# A minibinder on the helical face of a periplasmic chaperone

The binder covered a long, mostly helical surface of a periplasmic chaperone from Pirellulaceae, where nonpolar side chains lay among many charged ones, and extended to an acidic loop. All structures and binding outcomes here were computed predictions, and none was measured in an assay.

Target sequence: MRFFGKAAIAMALGFLAAMAPQMASAQDAGHRVAVVDVAYIFKNHPGIKDQVAAVENELKAFGGEMQKRQDELKAAAEQIKAFKPGSPEYSQQEERVASLESKLRLDMARKKKELADAEARIYFENYTRIADGVKFLANHYKINLVLRYNSENMDLEEGQSVIRGVMKNIVYHDDDLDMTKGVMQYLDKFSVAGKPAATR

Starting binder, 77 residues: YFTKELMLFVAGFATFEAIIDSGNYDLANAYMKLLNKAVDDVDPDTDMKDTDRQKARFVRETIAKVLSEAIEVVKAQ

In silico complex, binder last:
Amino acid sequence: MRFFGKAAIAMALGFLAAMAPQMASAQDAGHRVAVVDVAYIFKNHPGIKDQVAAVENELKAFGGEMQKRQDELKAAAEQIKAFKPGSPEYSQQEERVASLESKLRLDMARKKKELADAEARIYFENYTRIADGVKFLANHYKINLVLRYNSENMDLEEGQSVIRGVMKNIVYHDDDLDMTKGVMQYLDKFSVAGKPAATR
Amino acid sequence: YFTKELMLFVAGFATFEAIIDSGNYDLANAYMKLLNKAVDDVDPDTDMKDTDRQKARFVRETIAKVLSEAIEVVKAQ
């Protein structure tokens, strides 16, 4: 098959054939497909919202702790003014301020790592449970492929929202293809309070 | 997804670290007090209405306001 001259003729004929029969029989001719709105599940499932709220409460407690430590650091730095520059007392107070600052930085670094780890665990564990629910429903309904979609509406007054909407992979799907509610129900039945799903 | 409250604290924390790095402990103190108050004042009901872009804008504008207010507090001392 010569690809340049004959390809133009073949593409014209293939285009006409592809438009009519494939659109009319997509489900009958091939694999069964479905869609799921993963972002909707993350935003709206009560169990996931509870996990996020727990992290937020820990952050508020840590913010209060940091305020106490900053008050101590400021007070220690102000006390330096009571000593002569170059005196042993001045140098000792400078070392105390440096120690308090170093401790504060270490605690901030540890908390930042804990927050990153907590966020990763929320996404990983809940996506794993979503994927399990998708697999369960797909096996039951004999579905071969499930695609993620996003139901976020375009907002004409927000240009990036419009661009994101135009660039979405899925332009249309029937309501019958949407597993989102079924997966939400799956998570409700297999959500165990205080007992997150084990990895593997 | 994470809320405006969580986004505000994490991003505001990065600014606090920069102030500490500069050695300006008076500014750091005033900033942390105002940041904690701003985090406490976030209306959780607006999280459900806001897009991710609106949340990011809120966080950026709030941190700028908190820093500006902290500078004025220190200048008044």

Each candidate was made from the template, meaning the best design so far, and compared with it.

## The helical face and the outlying contacts

I20F with K33S, applied to the starting binder, yielded a far looser predicted binder. Ile20 had rested against target Glu101, while Lys33 had touched target Gln67 and formed a salt bridge with Asp71. The candidate could not be placed reliably, and neither substitution could be blamed alone.

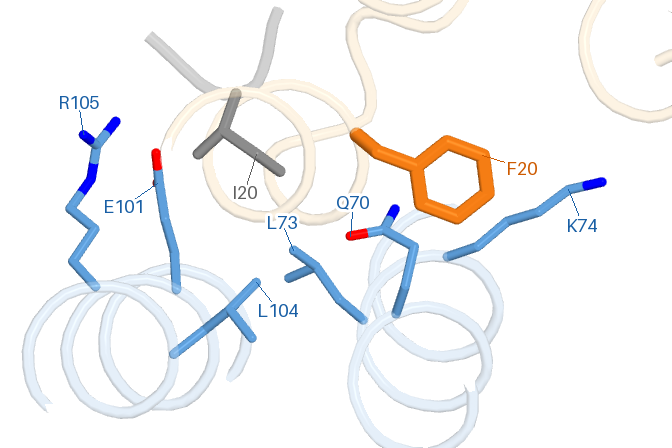
I20F laid onto the earlier pose, with the old side chain gray, the new one orange and target residues, including Glu101 and Leu104, blue. In every panel, a dashed line is a polar contact in that particular model; only those that persist from model to model count as bonds in the text.

The predicted outcome of Y1M with R53D was an improvement. Met1 traded target Tyr123 for contact and a backbone hydrogen bond with Glu119. Arg53 had paired with target Glu158, whereas Asp53 hydrogen-bonded to Ser161 and paired with Arg164. Those polar links may have helped, although the substitutions were not separated. This candidate became the template.

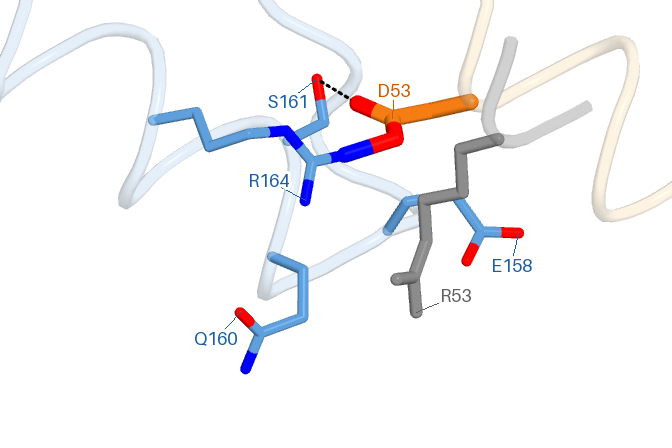
R53D beside target Glu158, Ser161 and Arg164.

It seemed that T3Y with D40Q left predicted affinity far lower. Thr3, in the binder's opening loop, had hydrogen-bonded to target Glu56; Tyr3 instead met Val52 and Glu119. Position 40 lost its marginal contact with target Lys60. The binder shifted, perhaps to accommodate the larger ring.

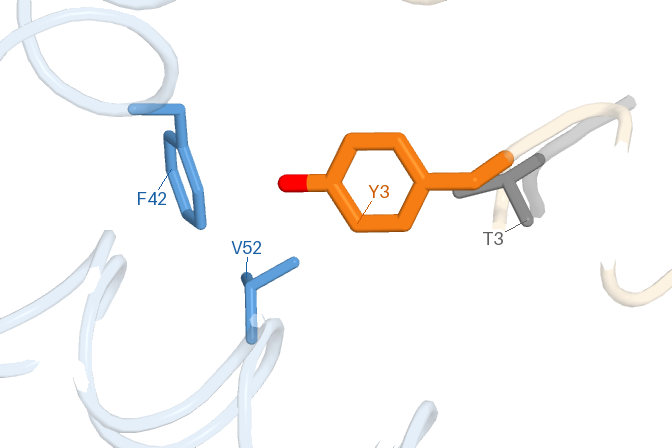
T3Y near target Phe42 and Val52, with the old binder laid onto the new pose.

In the F9A variant, modelled recognition of the target about equalled the template's. Phe9, on the first helix, had covered target Leu59 and Gly63. Alanine still reached Leu59, and binder Phe13 picked up both residues, possibly compensating for the missing ring. The substitution was not kept.

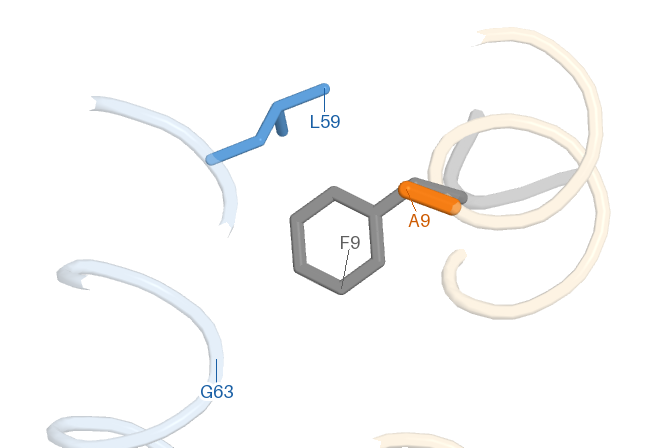
F9A beside target Leu59 and Gly63.

F2Y with D53S yielded a looser predicted binder. Phe2 had nestled among target Phe42, Val52, Ile122 and Tyr123, but the more polar tyrosine only grazed Tyr123. Ser53 lost the bonds to target Ser161 and Arg164. Either loss could have mattered.

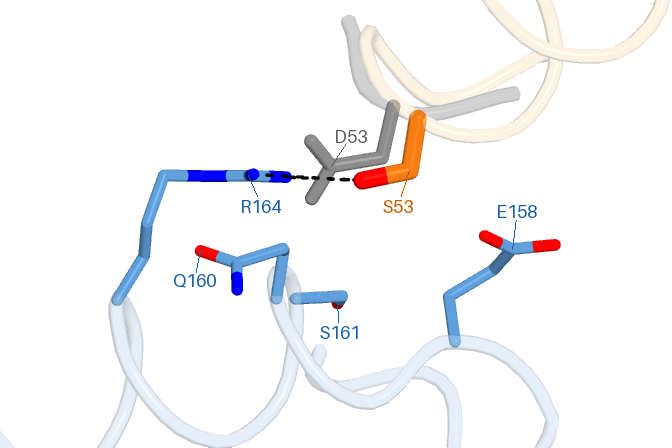
D53S near target Glu158, Ser161 and Arg164.

## Around the turn between the first two helices

The computed outcome of Y25R for engagement of the target was a large loss. Tyr25, early in the second helix, had lain against target Leu73, Ala77 and Val97 and hydrogen-bonded to Glu101. Arginine gave no dependable pose, suggesting that a flexible, charged chain could not replace the ring on this nonpolar patch.

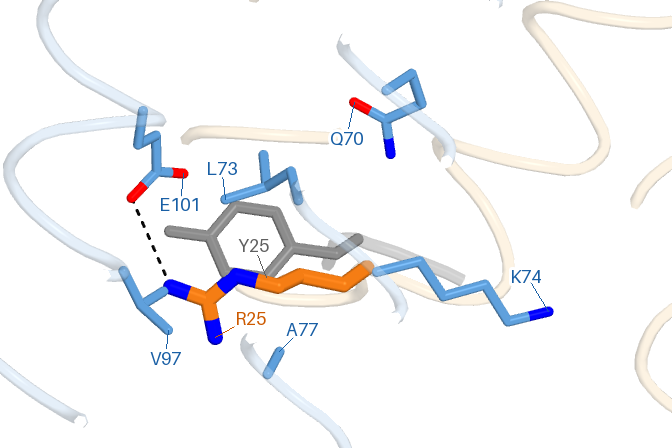
Y25R among target Leu73, Ala77, Val97 and Glu101.

I20H appeared to leave predicted affinity far lower. Ile20, late in the first helix, had contacted target Glu101 and Leu104, and with histidine the binder's placement became uncertain. A polar ring was probably a poor substitute for hydrocarbon there.

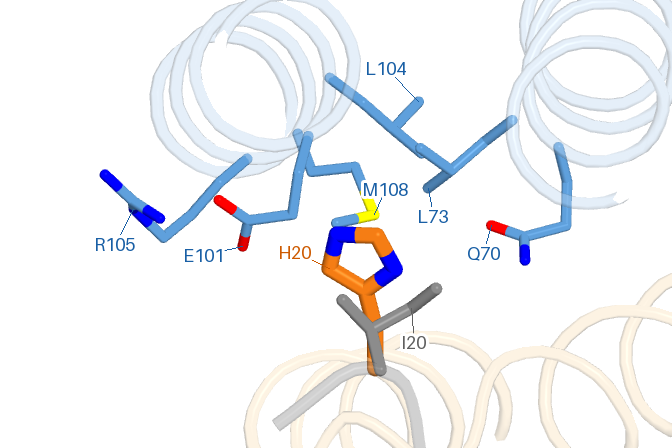
I20H near target Glu101, Leu104 and Met108.

In the variant with N29H and T51K, predicted recognition was far poorer than in the template. Asn29 had fitted against target Gln70 and Lys74 and hydrogen-bonded to Asp71, while Thr51 had touched target Glu152. No reliable complex emerged. Histidine may have crowded its site, but its effect was not isolated.

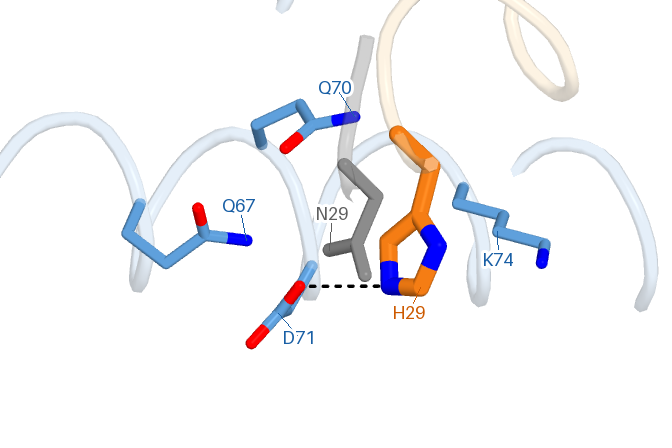
N29H beside target Gln70, Asp71 and Lys74.

## The acidic loop's edge and the central helices

D53Y, applied to the template, yielded a looser binder in the prediction. Tyrosine made no lasting target contact, giving up the hydrogen bond to Ser161 and the salt bridge to Arg164. This single substitution supported the inference that a short, acidic side chain suited the site.

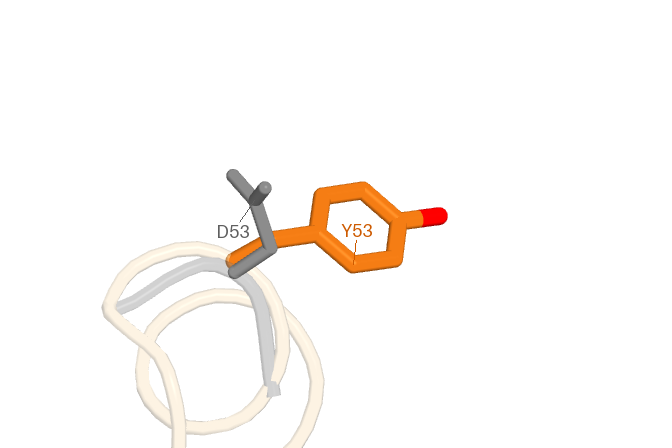
D53Y with the old binder laid onto the new pose and no target residue close enough to draw.

The expected outcome of F9R with F13A was a large loss of engagement. The two rings had covered target Leu59, Phe62, Gly63 and Met66, and without them the binder found no convincing placement. Since F9A had been tolerated, the cause might have been the new charge, the loss of Phe13, or the removal of both rings together.

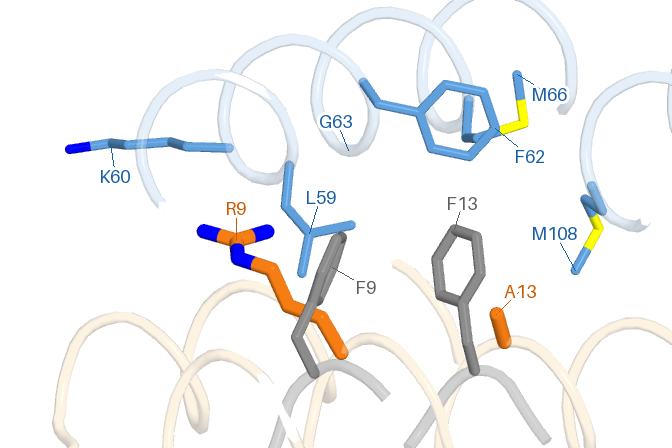
F9R and F13A facing target Leu59, Phe62, Gly63 and Met66.

It seemed that N29S left computed affinity higher. Serine kept the hydrogen bond to target Asp71 but shed asparagine's packing against Gln70 and Lys74, and binder Tyr25 now reached that lysine. A smaller side chain may have let the helices settle together. This candidate became the template.

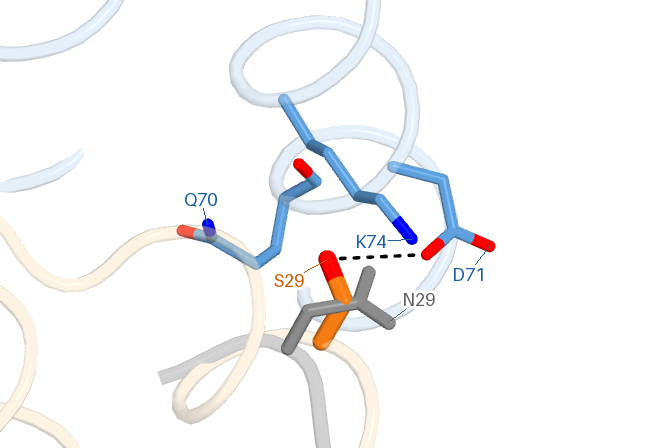
N29S beside target Gln70, Asp71 and Lys74.

With V10R and I20L, predicted recognition improved over the template. Val10 had touched target Leu115, whereas the long, positive Arg10 formed a salt bridge with Glu119. Leu20 leaned on target Arg105 in place of Glu101, Leu104 and Met108. Neither substitution could take sole credit, and both were carried forward.

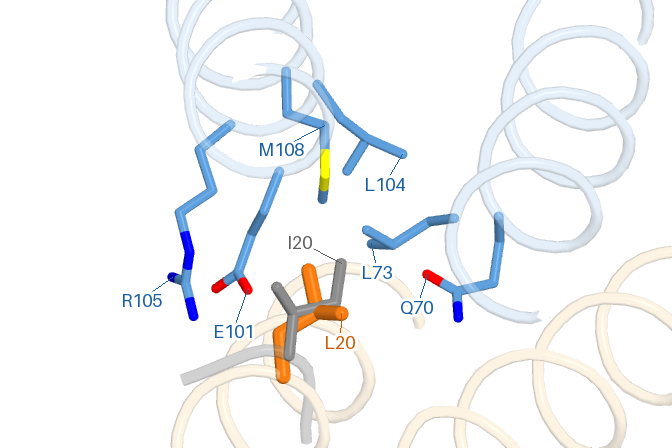
I20L near target Glu101, Leu104, Arg105 and Met108.

## Polar margins and neighbouring nonpolar patches

N36S with K55D yielded a far looser modelled binder. Asn36 had hydrogen-bonded to target Gln67 and the backbone of Gly63, both of which serine scarcely reached. Asp55 removed a positive charge near target Lys43, ordinarily a relief, so the shortened side chain at 36 was the likelier cause, though unproven.

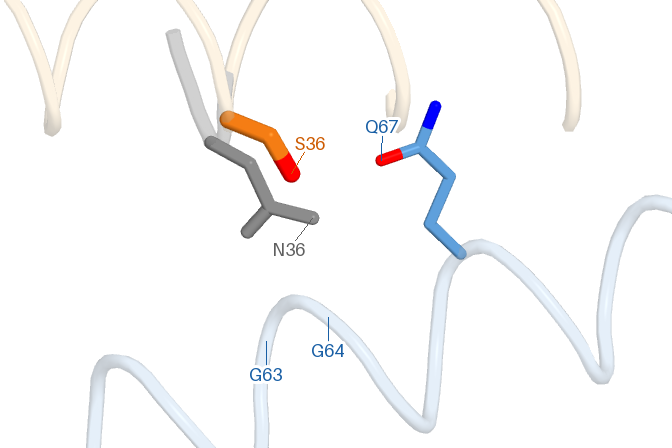
N36S opposite target Gly63, Gly64 and Gln67.

The predicted outcome of R10L with D53P was a large loss. Leu10 touched target Lys112 instead of pairing with Glu119, and Pro53 kept no stable hold on the target. Salt bridges thus vanished at both sites, and proline may also have disturbed the binder's fourth helix.

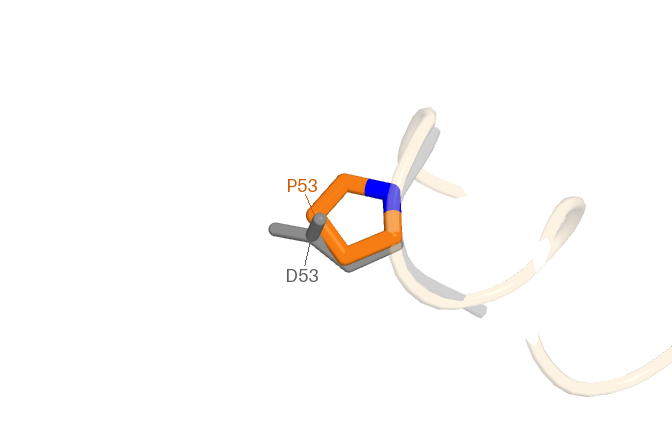
D53P with the old binder laid onto the new pose and no target residue near enough to show.

E5Y with F13Y appeared to leave expected affinity about where it was. Tyr5 gave up a salt bridge to target Lys60, escaped the like charge of Glu56, and hydrogen-bonded to both residues' backbones. Tyr13 kept target Phe62 and added Met66 and Met108. Gains and losses perhaps cancelled, and the template stayed.

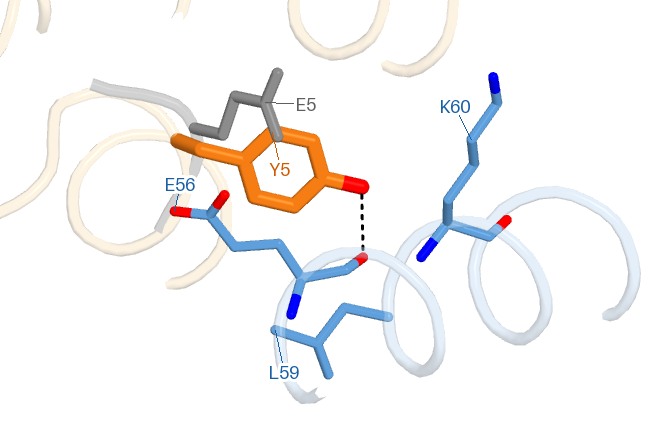
E5Y beside target Glu56, Leu59 and Lys60.

In the variant with L20F and M48D, computed recognition roughly matched the template's. Phe20 kept target Arg105 and added Leu73, Glu101, Leu104 and Met108. Met48 had only brushed the target, whereas Asp48 paired with its Lys49. The contacts did not explain the lack of improvement, and neither substitution was kept. Phenylalanine could evidently fit at 20 in this setting, despite the earlier result of I20F with K33S.

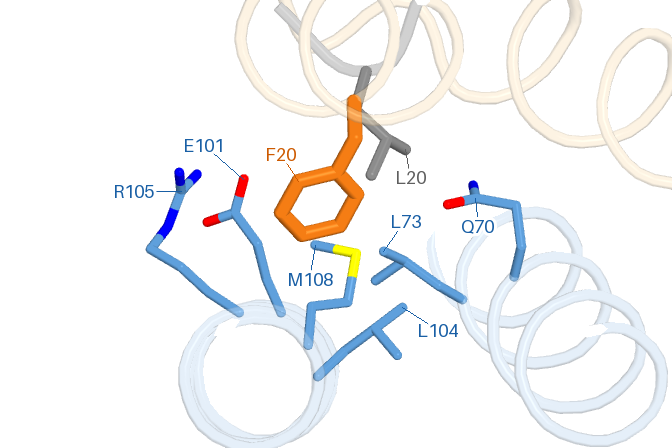
L20F among target Leu73, Glu101, Leu104, Arg105 and Met108.

## The whole interface

The best design carried Y1M, V10R, I20L, N29S and R53D. Its predicted binding was far better than that of the start, and its interface was modelled with confidence.

Final sequence: MFTKELMLFRAGFATFEAILDSGNYDLASAYMKLLNKAVDDVDPDTDMKDTDDQKARFVRETIAKVLSEAIEVVKAQ

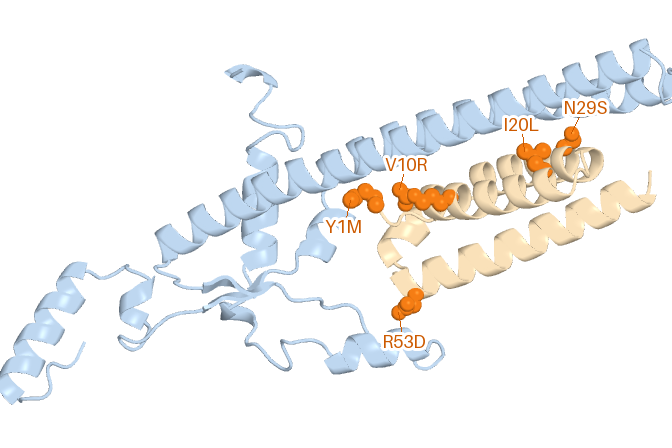
The final complex, with the target pale blue, the binder pale orange and side chains differing from the start as orange spheres.

The predictions favored a nonpolar footing on the target's helices: binder Tyr25 on the patch around target Leu73 and Val97, a hydrophobic residue at 20, and probably an aromatic ring at 13 against target Phe62. The ring at 9 was dispensable while Phe13 remained.

Around that footing, they favored polar side chains of suitable length. Single substitutions supported a small Ser29 facing target Asp71 and an acidic Asp53 facing target Ser161 and Arg164. Paired substitutions pointed less firmly to Asn36 reaching target Gly63 and Gln67, and Arg10 reaching target Glu119.

The clearest things to avoid in the binder were arginine at 25, histidine at 20 and loss of the carboxylate at 53. Candidates that added bulk at 3 or 29, shortened 36, or removed both rings at 9 and 13 also had much weaker predicted binding, although each carried two substitutions.